The target is an AP complex mu/sigma subunit domain-containing protein.

Target sequence: MIHSLFLINCSGDIFLEKHWKSVVSQSVCDYFFEAQEKAADVENVPPVISTPHHYLISIYRDKLFFVSVIQTEVPPLFVIEFLHRVADTFQDYFGECTEAAIKDNVVIVYELLEEMLDNGFPLATESNILKELIKPPTILRSVVNSITGMKDENPARN

Starting binder: SELMIEKIAEVVVGEYGVSESEAREVVREALREVEREHPNLSLEMLVQKVLRRAYKFFLRRRNQ

Co-folded model of the target and the binder:
């Protein structure tokens, strides 16, 4: 079971955290930062880090670290595949998987993360099913604009 | 509002191929429920939650 996800940029800033259970302190990421410091190169950070109470399983993708917190033993490959699926989903929804795109769409990001585990890991990651459950930002923005008249030259027609 | 229901229903018609009147009724009920459960949502989140409820309603019809 994946307990939490932290998104960390190359400057070491944790810019998003998602907890599926109780809140895990950001201090758990100190084990990741220690491993990162010792690695000399971002590509040499161990993908699996054992801590006294957790496992940290991470990927480096699109200049971001996706760091998951695992409390019980799970096959690391399943977690790594899930993390890549998260990044693929962000790429698909936002056109890019960057810190800026994630921050600009934070509401949708949290909804995607909630659905990708609520519906079972393999089923929740299917792109066509996700898009029926959670509309991409282009669709939502279009609907909202048509309601508010934003970017509509004739708002008085309401 | 009625305009909100109409604009959301247009998406529902396009996605599920249902009549405008059926889409509007599903959206109207979904909007009532979401606003009751979450009275302080942003418009974007309100639209997202209403569309999700419409999806769940029509999913049960498609997966028979």

All the structures and binding changes that follow are computed predictions, and none has been measured.

After Q48M/L51M/Y55K, the binder is predicted to hold the target far more loosely than the starting design, which remains the running best. Originally, these residues on the binder's third helix share one patch of the target. Q48 rests against the target's I134, K135 and L140 and hydrogen-bonds to the K135 backbone, L51 leans on K135, and Y55 covers the target's E132 and L133. The mutant cannot be placed reliably. Methionine lacks glutamine's amide and lysine lacks tyrosine's ring, so either loss could matter.

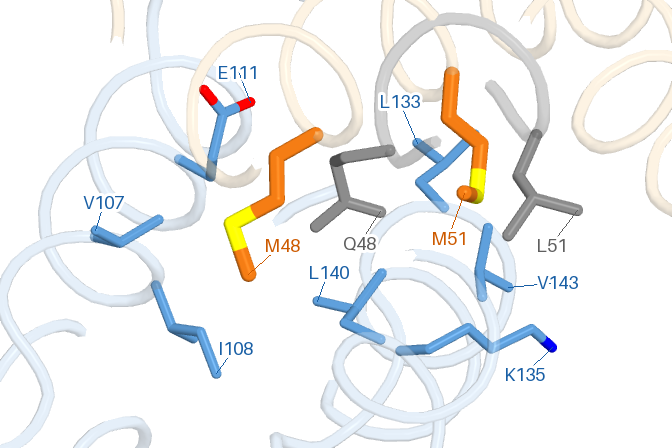
Q48M and L51M near the target's L133, K135 and L140, with old side chains in gray, new ones in orange and target residues in blue. The close-ups each come from a single predicted structure, whose polar contacts are dashed; the discussion ignores those that don't recur across predictions.

The L3Y/K56R mutant is predicted to bind much like the running best, so it is set aside. On the first helix, L3 only grazes the target's I147, while the larger tyrosine settles against it. On the third, lysine and arginine at position 56 both just brush the target's L133. The fuller contact with I147 brings no evident benefit in this pairing.

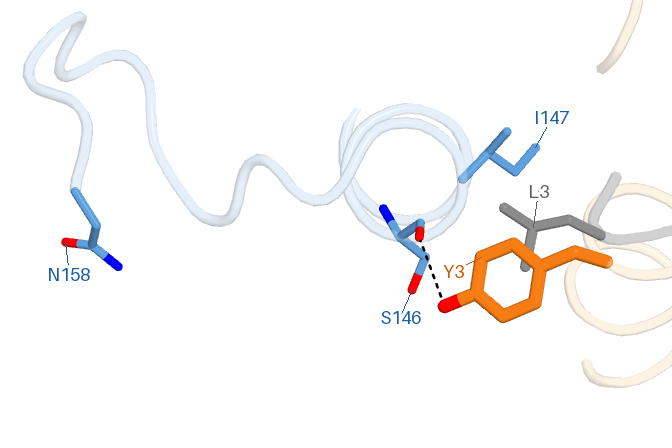
L3Y beside the target's S146 and I147.

When M45N/Y55W is weighed against the running best, its predicted binding is worse. Binder M45 had offered a greasy side chain to the target's V107, and Y55 had lain over the target's E132 and L133. Asparagine is probably too short and polar to replace methionine, and tryptophan may fit awkwardly, but the mutant's position is too uncertain to tell.

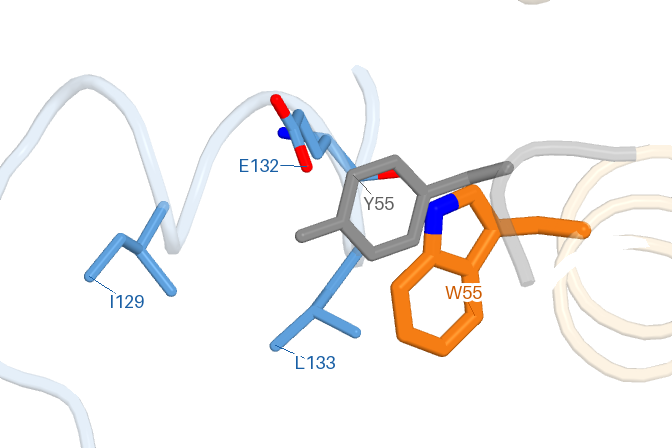
Y55W with the target's I129, E132 and L133.

With R53E/R61L, the modelled grip on the target tightens, and this mutant becomes the running best. Both positions lie on the third helix, and neither has a lasting target contact before or after. Nearby, binder R52 trades its salt bridge with the target's E115 for a hydrogen bond to the backbone of the target's L133. Reversing the charge next door may influence how R52 sits, though the contacts do not really explain the gain.

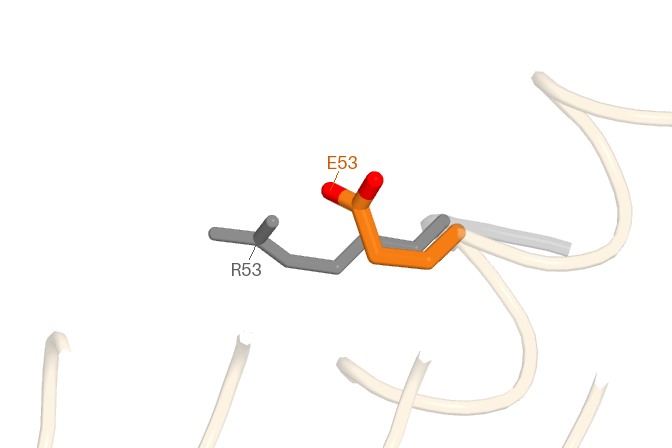
R53E on the binder, with no target residue close enough to draw.

For Q48F/E53R/Y55F, the predicted strength of binding shrinks sharply, and no dependable bound arrangement emerges. Phenylalanine at 48 cannot supply glutamine's hydrogen bond to the target's K135 backbone, and it brings a bulky ring toward the target's I134 and L140. The mutant also undoes the recent change at 53 and removes the hydroxyl from Y55, so the blame cannot be pinned on one site.

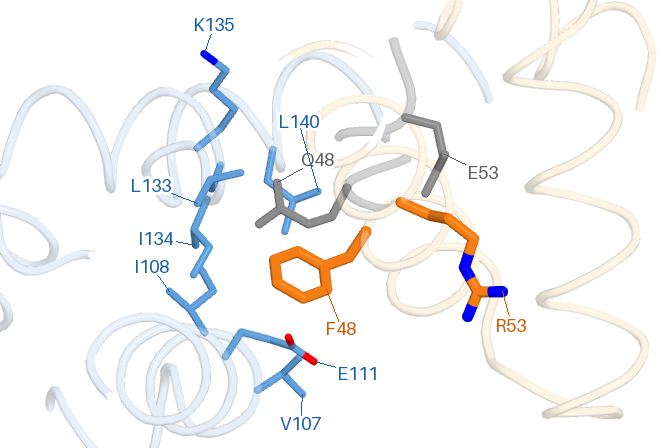
Q48F and E53R, shown with the target's I134, K135 and L140.

After Q48Y/R52K, the binder is expected to hold on much more loosely than the running best does. In the running best, R52 forms a salt bridge with the target's E111 while touching its L133 and hydrogen-bonding to that residue's backbone. Lysine keeps the charge but lacks the broad, branched tip that lets arginine serve several partners. Tyrosine, meanwhile, may be too large for glutamine's place. Both ideas are inferences, since the mutant has no trustworthy placement.

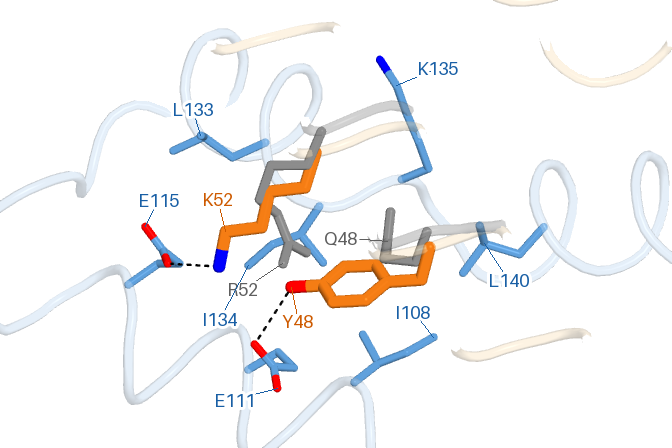
Q48Y and R52K among the target's E111, E115, L133 and K135.

The G14R/K56R mutant is a stronger predicted binder than the running best and takes its place. Neither position makes steady contact with the target in this comparison, so the contacts leave the gain unexplained. Arginine favors a helix more than glycine does, which could steady the first helix, and extra positive charge may suit the target's nearby glutamates. K56R has already appeared in a tie, hinting at G14R, but that was in a different background.

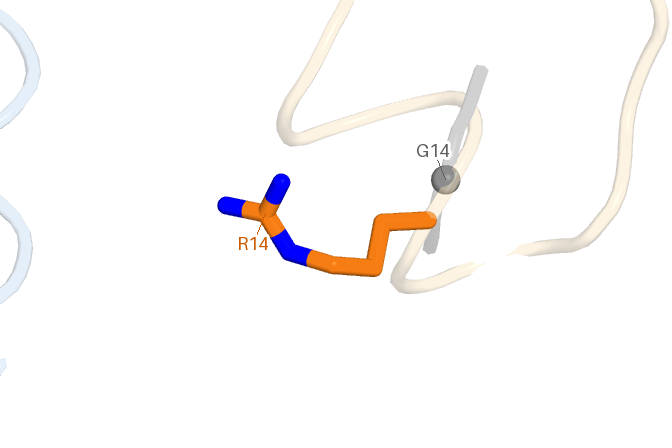
G14R on the binder, with no target residue near enough to appear.

Set against the new running best, Y16F/L43A/M45I is predicted to bind far worse, and where it would sit is unclear. Binder Y16 had hydrogen-bonded to the target's E132, which the side chain of phenylalanine cannot do. L43 had nestled against the target's V144 and I147, probably beyond alanine's reach. Isoleucine at 45 stays hydrophobic, but it is a stiffer partner than methionine for the target's V107. Any of these could contribute.

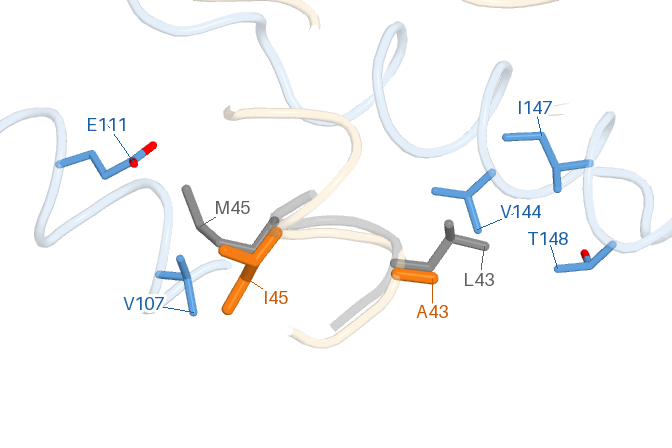
L43A and M45I laid onto the earlier design's pose, near the target's V107, V144 and I147.

The computed grip of I8Y/Q48D/R52E loosens greatly, leaving no convincing model of the complex. Binder R52 had paired with the target's E111, so a glutamate there would exchange attraction for repulsion. Aspartate at 48 adds more negative charge and gives up the amide that reached the target's K135 backbone. Charge mismatch is a plausible cause, although I8, which only skimmed the target's V143, also becomes much bulkier.

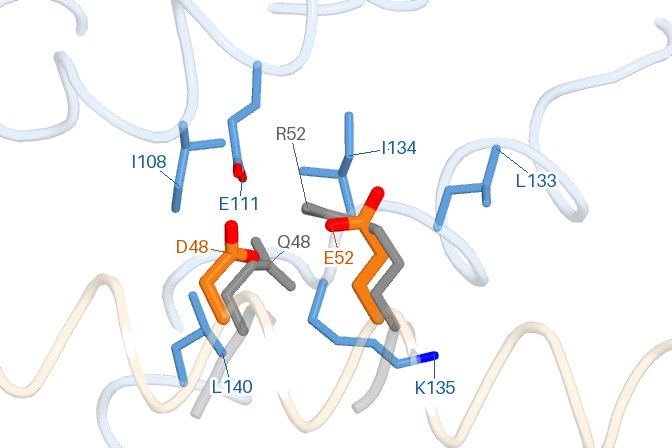
Q48D and R52E overlaid on the earlier design's pose, with the target's E111, L133 and K135.

For L51A/Y55F, the expected strength of binding falls steeply. Binder L51 had lain along the target's K135, whereas alanine meets the target's L140. Phenylalanine at 55 keeps the target's L133 but moves from E132 to K135. Farther away, binder K7 loses the target's I147, and binder E44 shifts from the target's L140 to V107. Trimming the leucine may let the helices settle differently, though its effect is not separated from that of Y55F.

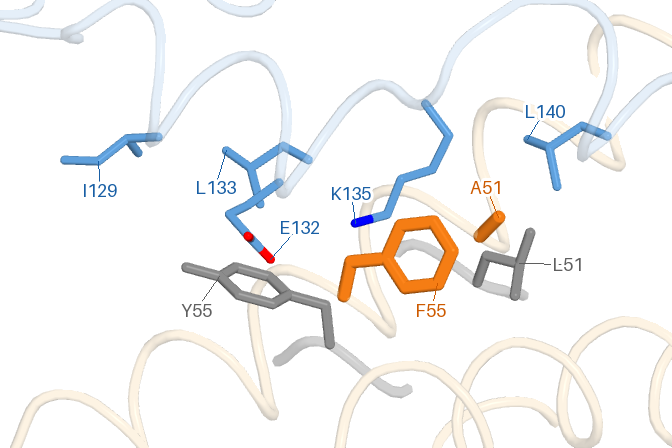
L51A and Y55F facing the target's E132, L133, K135 and L140.

After M4F/Y55R, the modelled binder holds on more loosely than the running best does. Phenylalanine at 4 still meets the target's I147. Arginine at 55 keeps the target's E132 and L133 and even adds a salt bridge to E132, while binder R52 gains one to the target's E115. However, binder Y16 loses its hydrogen bond to E132, and L43 parts from I147. New salt bridges apparently need not pay off, perhaps because charged groups must shed water to form them.

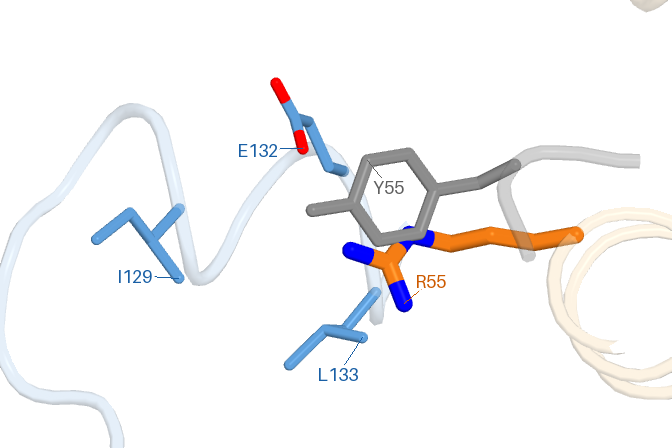
Y55R next to the target's I129, E132 and L133.

The S1D/Y55L/L59I mutant is predicted to be a stronger binder and becomes the running best. Leucine at 55 sits against the target's L133 and K135. One turn along the helix, I59 takes up the tyrosine's former partners, the target's E132 and L133, where L59 had no steady contact. Position 1 remains out of contact.

Elsewhere, binder V11, E15 and E44 gain contact with the target's I139, K135 and V107, respectively. E15 also no longer sits close to the target's like-charged E132. These changes may outweigh the loss of Y16's hydrogen bond to E132 and of L43's contact with the target's V144. The aliphatic pair seems to suit this patch, though no mutation is tested alone.

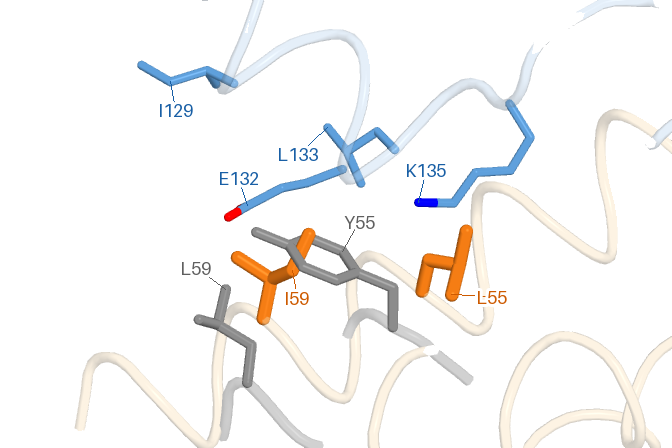
Y55L and L59I alongside the target's E132, L133 and K135.

Compared with the running best, E6R/E15D is judged about equivalent in predicted binding and is not kept. Aspartate at 15 preserves the salt bridge to the target's K135 but, being shorter, no longer lies along it. Binder V11 switches from the target's I139 to K135, and position 6 has no steady partner either way. At 15, charge may matter more than length.

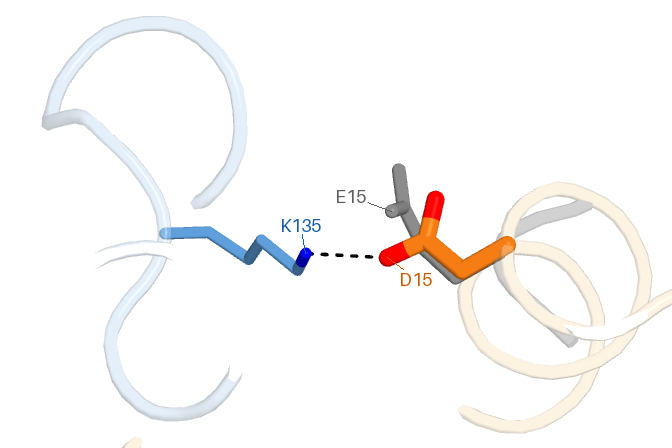
E15D with the target's K135.

With M4A/E35Q/H38E, the predicted grip loosens drastically, and the binder finds no reliable seat. Of the original residues, only M4 steadily touches the target, at I147. E35 is on the binder's second helix and H38 in the loop after it. Cutting methionine back to alanine removes hydrophobic surface, but the other mutations might also disturb the binder's own fold.

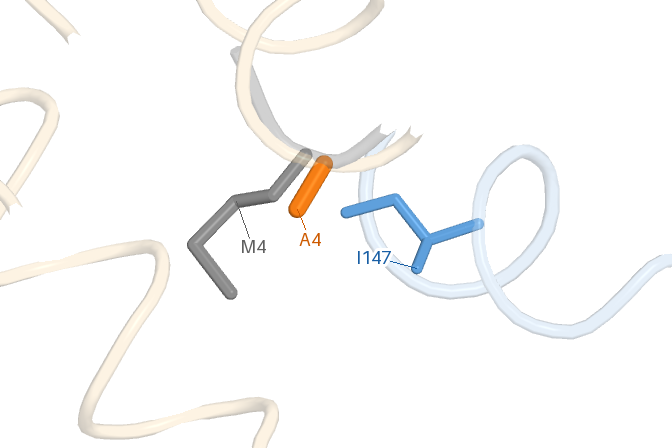
M4A opposite the target's I147.

For M4A/E22D/E25R, computed binding strength shrinks. This time the complex can be modelled, and alanine still touches the target's I147, though it has less surface to offer. Positions 22 and 25, on the second helix, stay off the interface. Seeing M4A in another weaker mutant suggests that size helps here, while the milder loss suggests that the accompanying mutations matter too.

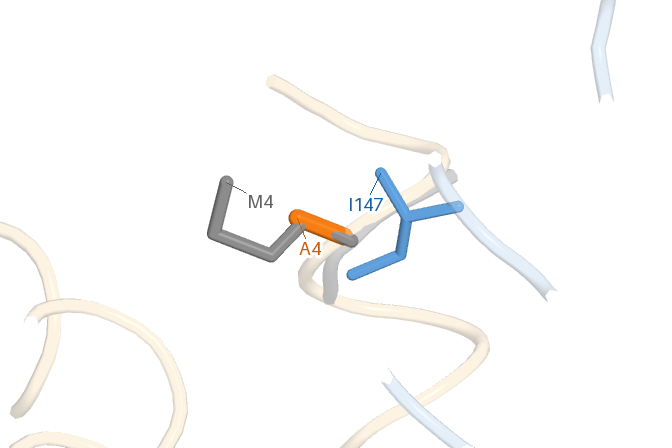
M4A and the neighboring target residue I147.

After H38E/V50T, the binder is predicted to hold on less tightly than the running best does. Neither site has a persistent target contact, and a new one between binder Q48 and the target's I108 does not explain the decline. Threonine puts a polar group where the third helix had a hydrophobic one, and H38E again places a negative charge in the loop, so the cost may lie within the binder.

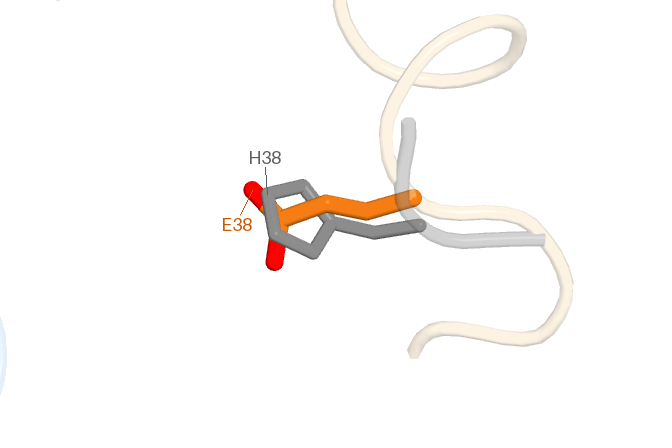
H38E on the binder, with no target residue within drawing range.

The E25R/R60D mutant is essentially no different from the running best in predicted binding, and it is left behind. Both mutations reverse a charge, on the second and third helices respectively, at sites that do not engage the target before or after. That E25R is tolerated here makes M4A a likelier cause of the loss with M4A/E22D/E25R.

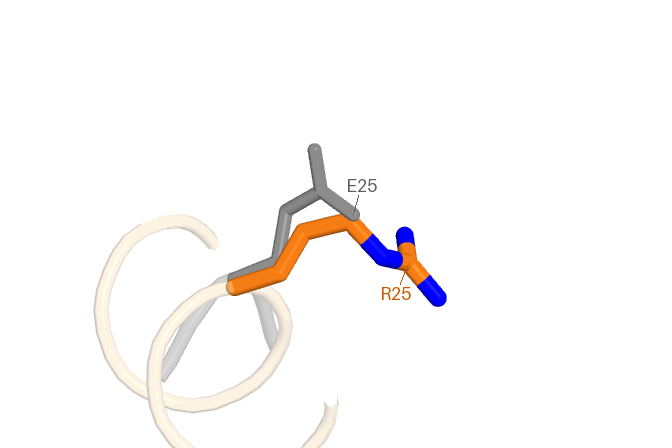
E25R on the binder, too far from the target for any of its residues to be drawn.

When M4I/E22D/L61R is compared with the running best, its modelled binding comes out about equal, so nothing is carried forward. Isoleucine meets the target's I147 as methionine did, which fits a preference for a medium-sized hydrophobic residue at 4. Positions 22 and 61 remain out of contact. Arginine returns to 61 without evident cost, hinting that R53E mattered more in the earlier R53E/R61L gain.

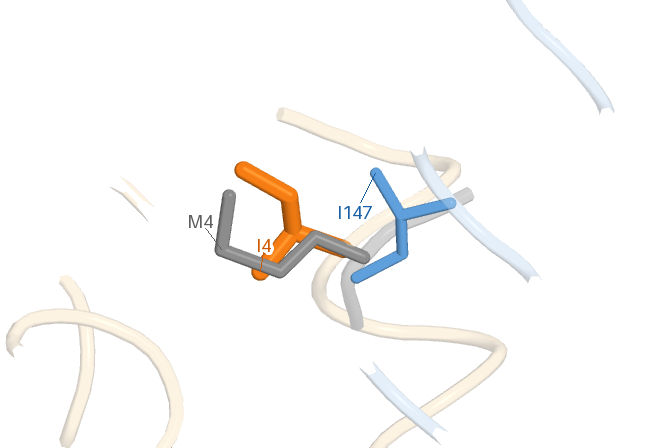
M4I beside the target's I147.

The predicted grip of I5V/R60D neither tightens nor loosens appreciably, and the running best stands. Valine shortens a first-helix side chain by one carbon, and aspartate again reverses the charge at 60. Neither the old nor the new residues hold a contact with the target, which is consistent with the tie.

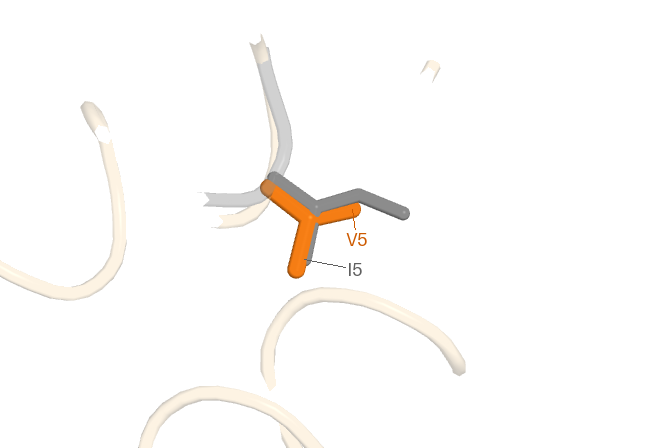
I5V on the binder, with no target residue close enough to show.

The best design overall is the one reached with S1D/Y55L/L59I. It carries S1D/G14R/R53E/Y55L/K56R/L59I/R61L in all and is predicted to bind far better than the starting design.

Final binder: DELMIEKIAEVVVREYGVSESEAREVVREALREVEREHPNLSLEMLVQKVLREALRFFIRLRNQ

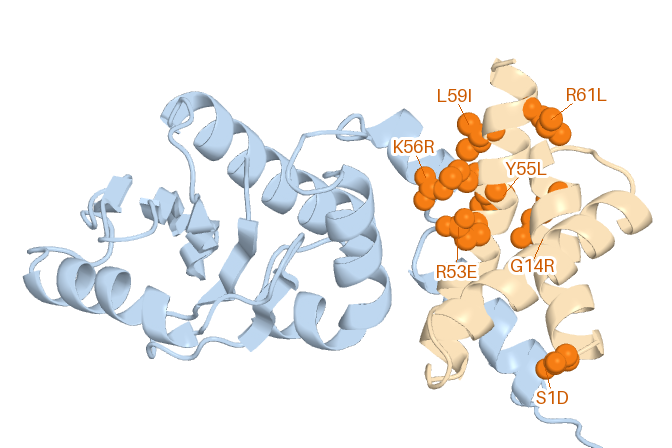
The whole final complex, with the target in pale blue, the binder in pale orange and the side chains that differ from the start as orange spheres.

For this target, the predictions favor a binder whose first and third helices combine hydrophobic cover with well-placed charges. Binder L3, M4, K7 and L43 gather around the target's I147, E44 and V47 meet its L140 and V144, M45 meets its V107, and V11 its I139. Methionine or isoleucine appears to serve at position 4. Over the target's E132, L133 and K135, the favored pairing is leucine at 55 with isoleucine at 59.

The target's glutamates call for positive side chains. In the final model, binder K49 pairs with the target's E111 and E114, R52 with both of those and E115, R56 with E115, and R62 with E132. The target's K135 takes an acidic partner at binder position 15, either glutamate or aspartate. Glutamine is the favored residue at 48. It hydrogen-bonds to the target's K135 backbone in earlier models and lies against the target's V107, E111 and L140 in the final one, and every mutant that replaces it is predicted to bind far worse.

The predictions argue against replacing binder Q48 or R52, cutting M4, L43 or L51 down to alanine, swapping out M45, or putting glutamate at 38, although each warning comes from mutations made in combination. They also favor keeping R14 and E53, which have no steady target contact yet each arrived with a gain in predicted binding.